Tuning a nanobody against a PqqD family protein

The target is a PqqD family protein, or possibly one domain of it, from the TACK group of archaea. Its binding site spans several strands, their connecting loops and neighbouring helices.

Target sequence: MLRVLPKKTVKEQIEEEIGYLFDEETGYVYELNETACKIWILAKDGLTDEEIIKRMFQEYAVDKAILERDVKDFLEKLMKYRLVEVIR

The binder is a 126-residue nanobody, with both chains numbered sequentially rather than by an antibody scheme.

Starting design: QVQLVESGGGLVQPGGSLRLSCAASGSISSHIVMGWYRQAPGKQRELVAHIISAGIIFYADSVKGRFTISRDNAKNTVYLQMNSLKPEDTAVYYCNEGKANKLDLYGGGDDPYASWGQGTQVTVSS

Folding the sequences together gives this model.
């Protein structure tokens, strides 16, 4: 069970089908597609990885095992790029 | 390698205006994004404004309605029009450029990239 929150130094601009994250510390810019934006918003709202998977499984017609892997991989990418803090 | 040159800083009274320019030298491949950051003494650098495209622009809350970012793609130059300047806007302003790194469920992110200019001082005081 994994919970992450955006770092204070990460700013966002979320549009309808696309989003951008700006890391003030590095000056790096990241582009998120629509599905990634939904995960980002749910994480910002404090949902755990399991809660995010449950919420998205209700919305998307996708194999649950595939969704679970993809959500967890995306959260690991956010941690790899130091865009989030892990909350236990 | 792209070199960024900022200009247009200076000393101005509260309520005044300045226009910053940042020219990118060298050949620019597609989809370069550009922005402005600032750093006051003893503070962390903060994002002021970023332009991705004509329709996608970020402004920090502290500058919304006072600052306008724009870009001349033919000149590879980004501008920051700063109006109604306040003493708290005093900082070194840095131009930044890079590529938006795709970070989504299906693809890996490329290695992130950003370049910085040398900075231009803006001082707002009586």
């Amino acid at each position: 069970m994994l919970r992450v929150l955006p770092k204070k130094t990460v700013k966002e601009q979320i549009e309808e089908e696309i989003g951008y994250l700006f890391d003030e510390e590095t000056g790096y810019v990241y582009e998120l597609n629509e599905t990634a934006c939904k995960i980002w918003i749910l994480a910002k709202d404090g949902l755990t990885d399991e809660e995010i998977i449950k919420r998205m499984f209700q919305e998307y017609a996708v194999d649950k095992a595939i969704l679970e892997r993809d959500v967890k991989d995306f959260l690991e990418k956010l941690m790899k790029y130091r865009l989030v803090e892990v909350i236990r | 390698q792209v070199q960024l040159v900022e200009s247009g800083g200076g000393l101005v009274q509260p309520g005044g205006s300045l226009r910053l320019s940042c020219a990118a030298s060298g050949s620019i491949s597609s989809h370069i994004v550009m922005g402005w950051y600032r750093q006051a003494p003893g503070k962390q650098r903060e994002l002021v404004a970023h332009i991705i495209s004509a329709g996608i622009i970020f402004y920090a809350d502290s500058v919304k309605g006072r600052f306008t970012i724009s870009r001349d793609n033919a000149k590879n130059t980004v501008y920051l029009q700063m109006n109604s300047l306040k003493p708290e806007d005093t900082a070194v302003y840095y131009c930044n450029e890079g590529k938006a790194n795709k970070l989504d469920l299906y693809g890996g992110g490329d290695d992130p990239y950003a370049s910085w200019g040398q900075g231009t001082q803006v001082t707002v005081s009586s």

Every structure and binding change here comes from a model's assessment of the interface, and none is measured. Each mutant is built on, and compared with, the best design so far.

1. What happens with isoleucine in place of Val33 and glutamine in place of Ile57? The binder's Val33 rests against target Val29, while Ile57 grazes target Gln13. Prediction: the mutant ranks far worse. Both new residues keep the same partners, so the contacts do not explain the drop.

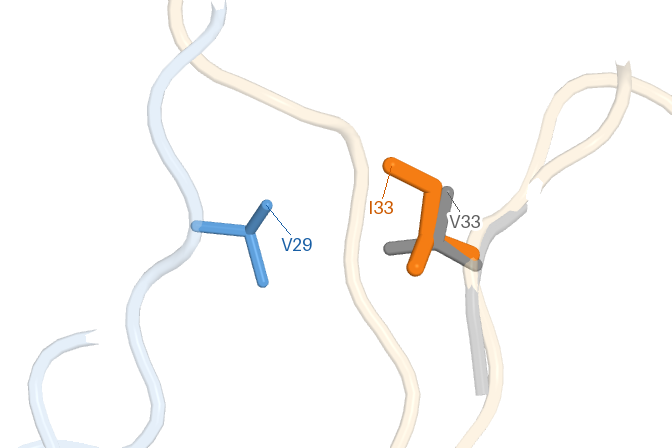
Isoleucine in place of Val33 beside target Val29, with the old side chain gray, the new one orange and target residues blue. These views use one predicted model apiece and draw its polar contacts as dashes; the discussion ignores those that don't recur across predictions.

2. How does isoleucine in place of Asp110 fare? This aspartate, in the binder's CDR3 loop, only brushes target Tyr81. Prediction: a large decrease in predicted affinity. The model cannot place the binder with confidence, hinting that Asp110 matters beyond its direct contact.

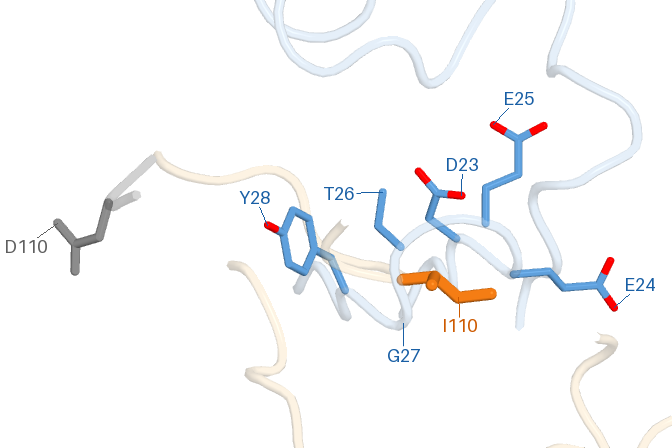
Isoleucine in place of Asp110, laid onto the earlier pose, with target Asp23 through Tyr28.

3. What about phenylalanine in place of both Ala100 and Pro112? Ala100 touches target Tyr20, and Pro112 nestles against target Tyr28, Tyr30 and Tyr81. Prediction: this pair ranks much worse. No reliable binding mode emerges; either ring might crowd the interface, or the loop may need proline's rigidity.

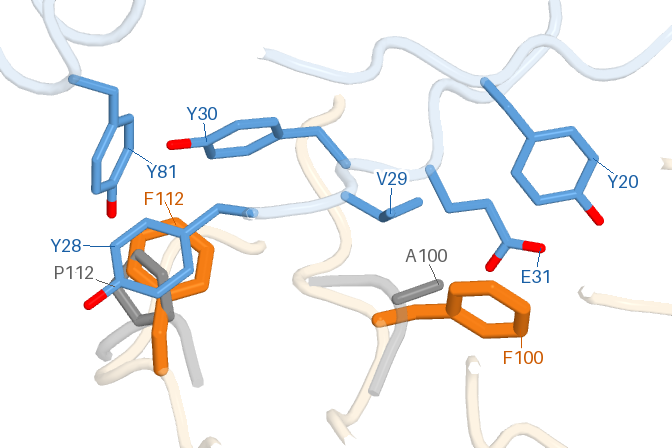
Phenylalanine in place of Ala100 and Pro112, with target Tyr20, Tyr28, Tyr30 and Tyr81.

4. What follows from isoleucine in place of both Lys99 and Leu105? Lys99 skims target Val29, while Leu105 meets target Thr35, Ala36, Ile39, Asp70 and Phe74. Prediction: the ranking holds about steady, and the starting design stays. Ile99 also skims Val29, and Ile105 loses Asp70 and Phe74, suggesting those contacts are dispensable here.

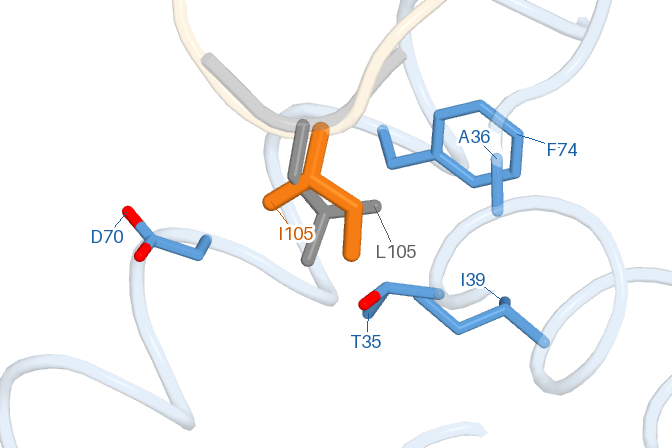
Isoleucine in place of Leu105, with target Thr35, Ala36, Ile39, Asp70 and Phe74.

5. What does threonine in place of Asp110 do? The aspartate makes only glancing contact with target Tyr81. Prediction: predicted affinity decreases. Threonine's contact is equally faint. Since both replacements here lose ground, the carboxylate may help shape the loop.

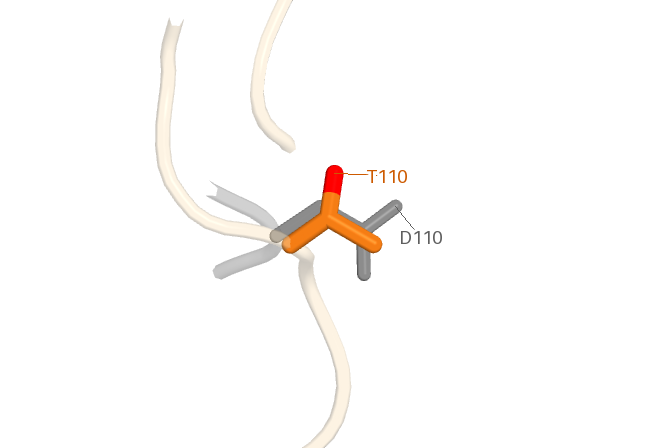
Threonine in place of Asp110, with no target residue near enough to draw.

6. How do proline in place of Ile56 and tyrosine in place of Leu103 compare? Ile56 touches target Tyr20. Leu103 sits among target Tyr30, Leu32, Lys77 and Tyr81, and hydrogen-bonds backbone to backbone with target Glu31. Prediction: the mutant ranks far lower. Pro56 keeps Tyr20 and adds target Gln13, but Tyr103 merely grazes Glu31. Leaving that pocket is a likely cost, though proline may contribute.

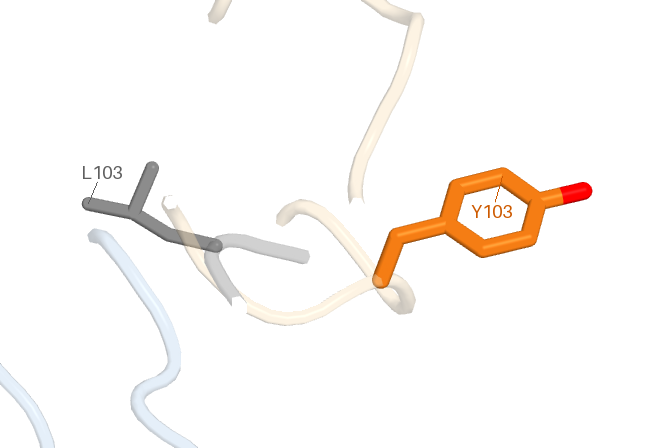
Tyrosine in place of Leu103, with the old binder laid onto the new pose and no target residue near enough to draw.

7. What comes of leucine in place of Asn96 and glutamate in place of Leu105? Asn96 hydrogen-bonds to the backbone of target Gly27, and Leu105 lies against the target's helices. Prediction: predicted affinity is essentially unchanged. Leu96 now leans on Gly27, and Glu105 touches target Thr35 and the like-charged Asp70. Position 105 appears forgiving, although the two mutations could offset each other.

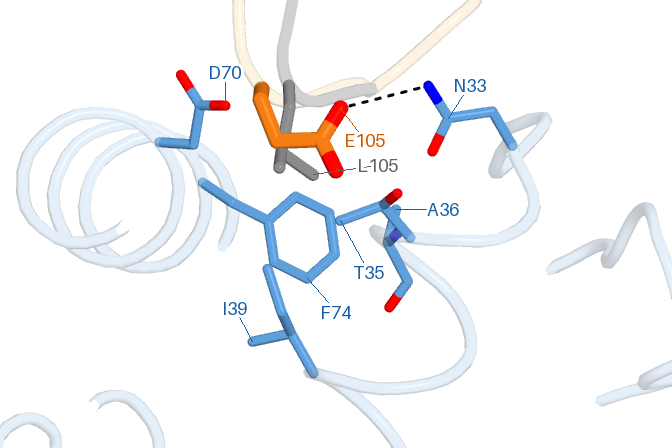
Glutamate in place of Leu105, with target Thr35, Asp70 and Phe74.

8. And serine in place of Asn96, with phenylalanine in place of Leu103? The originals hold target Gly27 and the pocket beside target Tyr30, respectively. Prediction: predicted affinity decreases sharply. Ser96 has no stable partner, while Phe103 adds target Phe74, Leu78 and Leu83. More contact need not mean a better fit, but either mutation could be responsible.

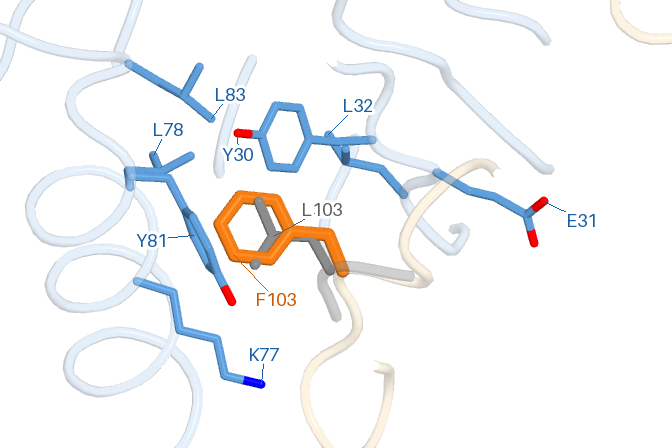
Phenylalanine in place of Leu103, with target Tyr30, Leu32, Leu78 and Leu83.

9. What about leucine in place of Phe58 alongside phenylalanine in place of Leu103? Phe58 covers target Lys11 and Phe22, and Leu103 occupies its pocket. Prediction: the mutant ranks far worse. Leu58 loses Lys11, while Phe103 again reaches target Leu78 and Leu83. The ring may strain the pocket, though the smaller residue at 58 could also cost something.

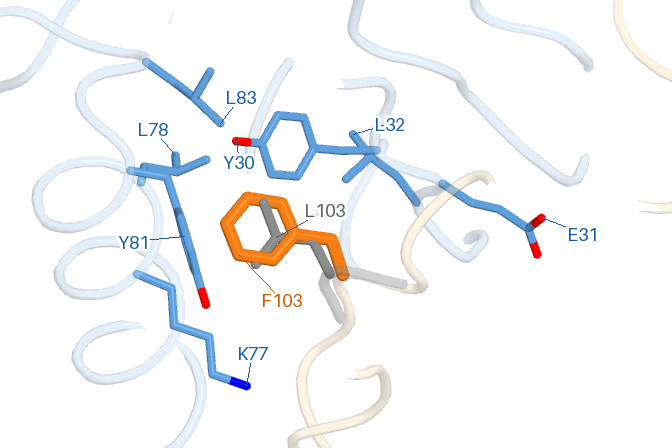
Phenylalanine in place of Leu103, with target Tyr30, Lys77, Leu78 and Tyr81.

10. What changes with valine in place of Asn101? The asparagine's backbone hydrogen-bonds to the backbones of target Val29 and Glu31. Prediction: predicted affinity increases, making this the best design so far. Val101 keeps those bonds and adds contact with target Tyr30. Valine favors extended strands and is nonpolar, which probably suits both the backbone pairing and the neighbouring ring.

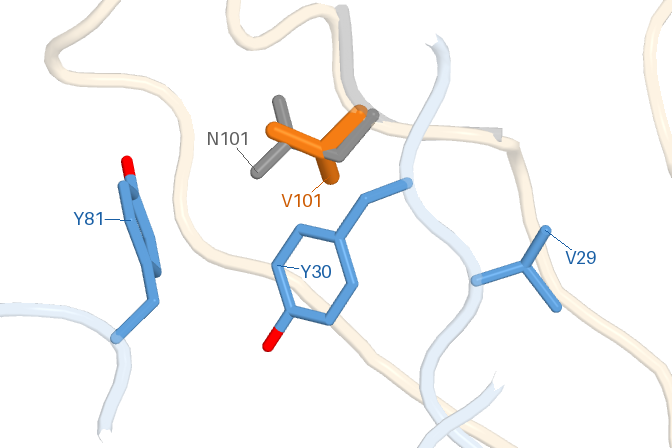
Valine in place of Asn101, with target Val29, Tyr30 and Tyr81.

11. How do isoleucine in place of Ala100 and proline in place of Leu105 fare? Ala100 touches target Tyr20, and Leu105 now rests on target Asp70 and Phe74. Prediction: the pair ranks better, and both mutations carry forward. Ile100 meets target Tyr30 and Glu31, while Pro105 keeps only Asp70. Isoleucine may reinforce the strand pairing and proline may stiffen the loop, but their effects cannot be separated.

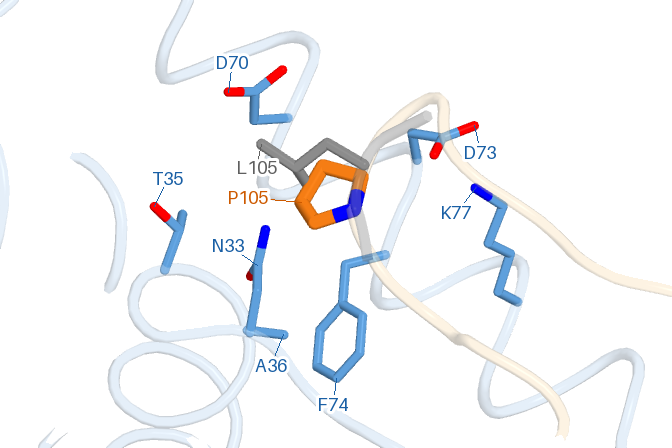
Proline in place of Leu105, with target Asp70, Asp73 and Phe74.

12. What follows from valine in place of Leu103 and lysine in place of Asp104? Leu103 contacts target Tyr30, Leu32, Phe74 and Tyr81; Asp104 hydrogen-bonds with target Asn33 and Lys77. Prediction: the ranking barely moves, so neither is adopted. Val103 gives up Leu32 and Lys104 gives up Asn33, but their backbone bonds survive. The pocket seems to accept a smaller aliphatic residue.

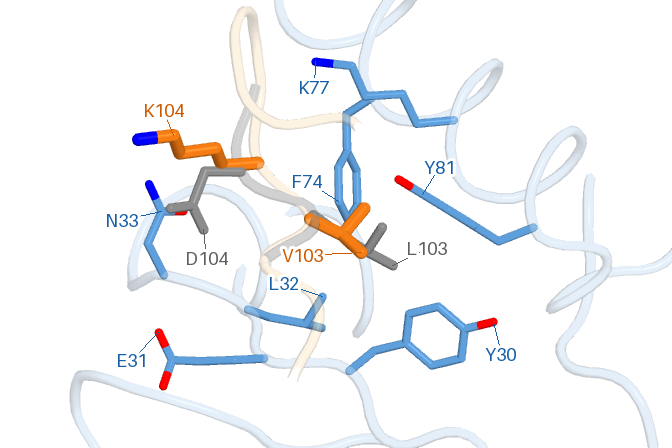
Valine in place of Leu103 and lysine in place of Asp104, with target Leu32, Asn33, Phe74 and Lys77.

13. What happens with isoleucine in place of Lys102 and phenylalanine in place of Leu103? Lys102 lies along target Glu31, and Leu103 sits in the pocket. Prediction: this mutant ranks worse. Ile102 keeps Glu31 and Phe103 adds target Lys77 and Leu78, but binder Asp104 and Pro105 lose target Asn33 and Asp70. The ring may displace the loop, though it is never tested alone.

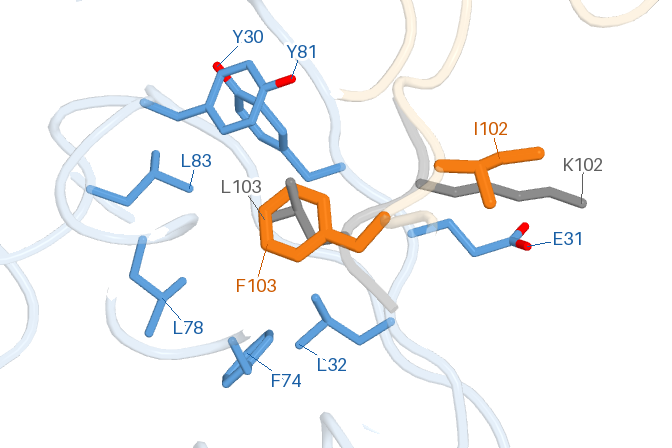
Isoleucine in place of Lys102 and phenylalanine in place of Leu103, with target Glu31, Phe74 and Leu78.

14. How about valine in place of Ile56 and glycine in place of Ile100? Ile56 touches target Tyr20, and Ile100 touches target Tyr30 and Glu31. Prediction: predicted affinity decreases steeply. Val56 keeps Tyr20, whereas Gly100 only brushes target Val29. Lost packing and a floppier backbone make glycine the likelier cause.

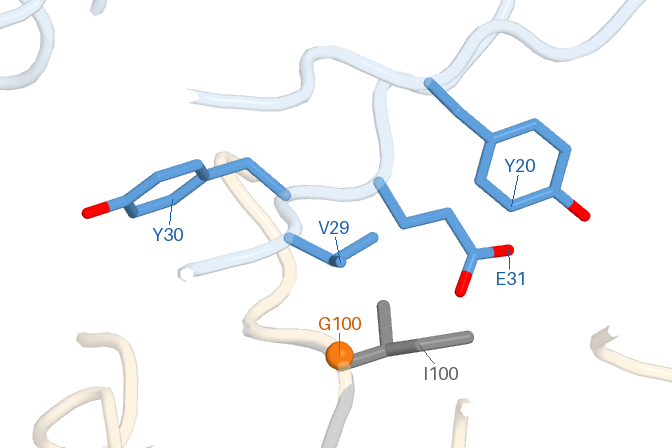
Glycine in place of Ile100, with target Val29, Tyr30 and Glu31.

15. What do methionine in place of Lys99 and asparagine in place of Asp104 do? Lys99 grazes target Val29, and Asp104 bonds with target Asn33 and Lys77. Prediction: no real change in rank, and neither is kept. Both newcomers reproduce the old contacts, suggesting that charge matters little at these positions.

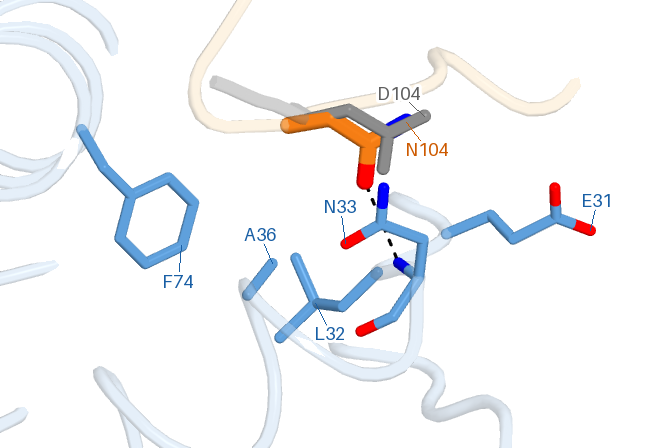
Asparagine in place of Asp104, with target Leu32, Asn33 and Ala36.

16. What comes of arginine in place of Tyr106 and tyrosine in place of Gly109? Tyr106 rests on target Arg69 and Asp73, its backbone bonding to the latter; Gly109 hardly reaches target Tyr81. Prediction: predicted affinity increases, and this becomes the best design so far. Arg106 keeps the backbone bond and forms a salt bridge with target Asp70, despite the nearby positive Arg69. Tyr109 lies against target Lys80 and Tyr81. Either addition could explain the gain.

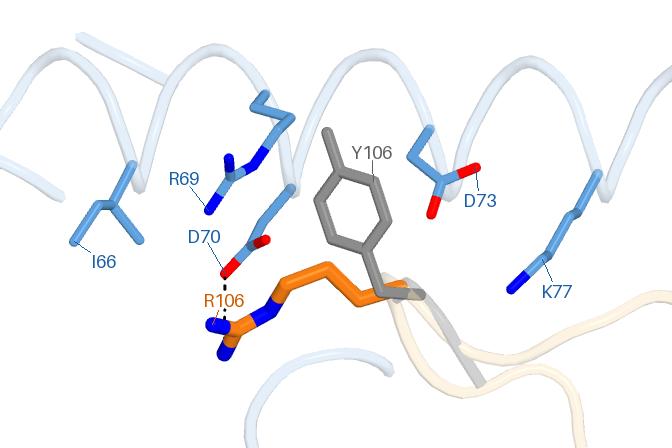
Arginine in place of Tyr106, with target Arg69, Asp70 and Asp73.

17. How does leucine in place of Ile56 compare? The isoleucine sits against target Tyr20. Prediction: it ranks about level and is not adopted. Leu56 keeps Tyr20 and adds target Glu15, so either aliphatic shape appears adequate.

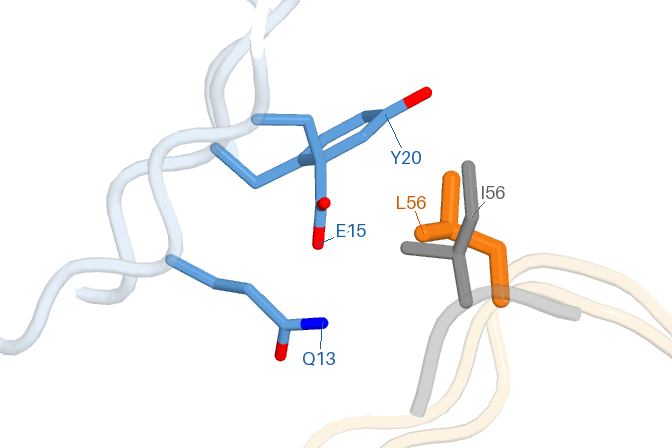
Leucine in place of Ile56, with target Gln13, Glu15 and Tyr20.

18. What about phenylalanine in place of Arg106 and glycine in place of Tyr109? Arg106 pairs with target Asp70 and Asp73, while Tyr109 covers target Lys80 and Tyr81. Prediction: the mutant ranks worse. Phe106 only skims target Arg69 and Lys77, and Gly109 scarcely meets Tyr81. The salt bridge and the tyrosine's packing disappear together, so their separate worth remains unknown.

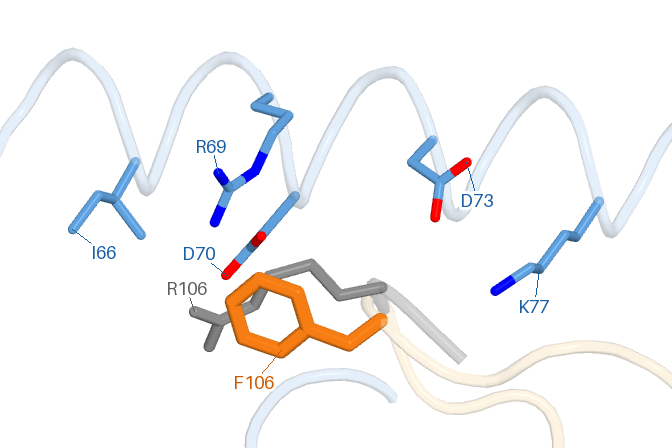
Phenylalanine in place of Arg106, with target Arg69, Asp70, Asp73 and Lys77.

The best design overall is mutant 16, which ranks far better than the start and has a confidently predicted interface. Its five mutations, all in CDR3, are Ile100, Val101, Pro105, Arg106 and Tyr109.

Final design: QVQLVESGGGLVQPGGSLRLSCAASGSISSHIVMGWYRQAPGKQRELVAHIISAGIIFYADSVKGRFTISRDNAKNTVYLQMNSLKPEDTAVYYCNEGKIVKLDPRGGYDDPYASWGQGTQVTVSS

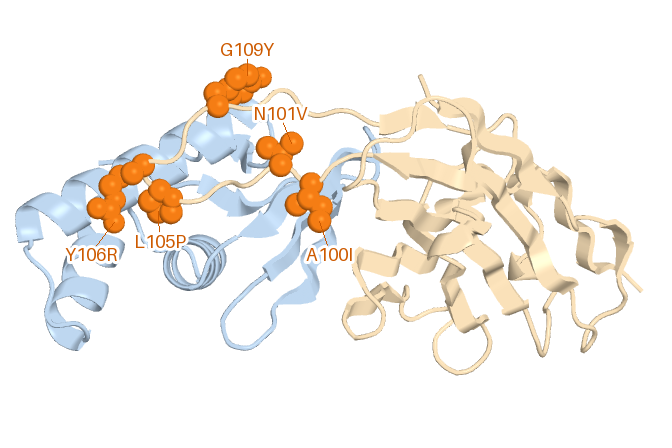
The final complex, with the target pale blue, the binder pale orange and the changed side chains as orange spheres.

So what does this target want? The predictions favor a CDR3 that pairs its backbone with target Val29 and Glu31, using branched nonpolar residues at binder positions 100 and 101; only the valine's benefit is shown in isolation. They favor leucine, or perhaps valine, at 103, in the pocket formed by target Tyr30, Leu32, Phe74 and Tyr81. Along the target's helix, they favor arginine at 106 facing Asp70 together with tyrosine at 109 against Lys80 and Tyr81.

The binder's Ile52, Ile56 and Phe58 supply nonpolar cover for target Tyr20 and Phe22, while positions 99, 104 and 105 appear tolerant. The predictions argue against replacing the binder's Asp110. Judging from paired mutations, they also discourage aromatic rings at 103, glycine at 100, and phenylalanine at 100 and 112 together.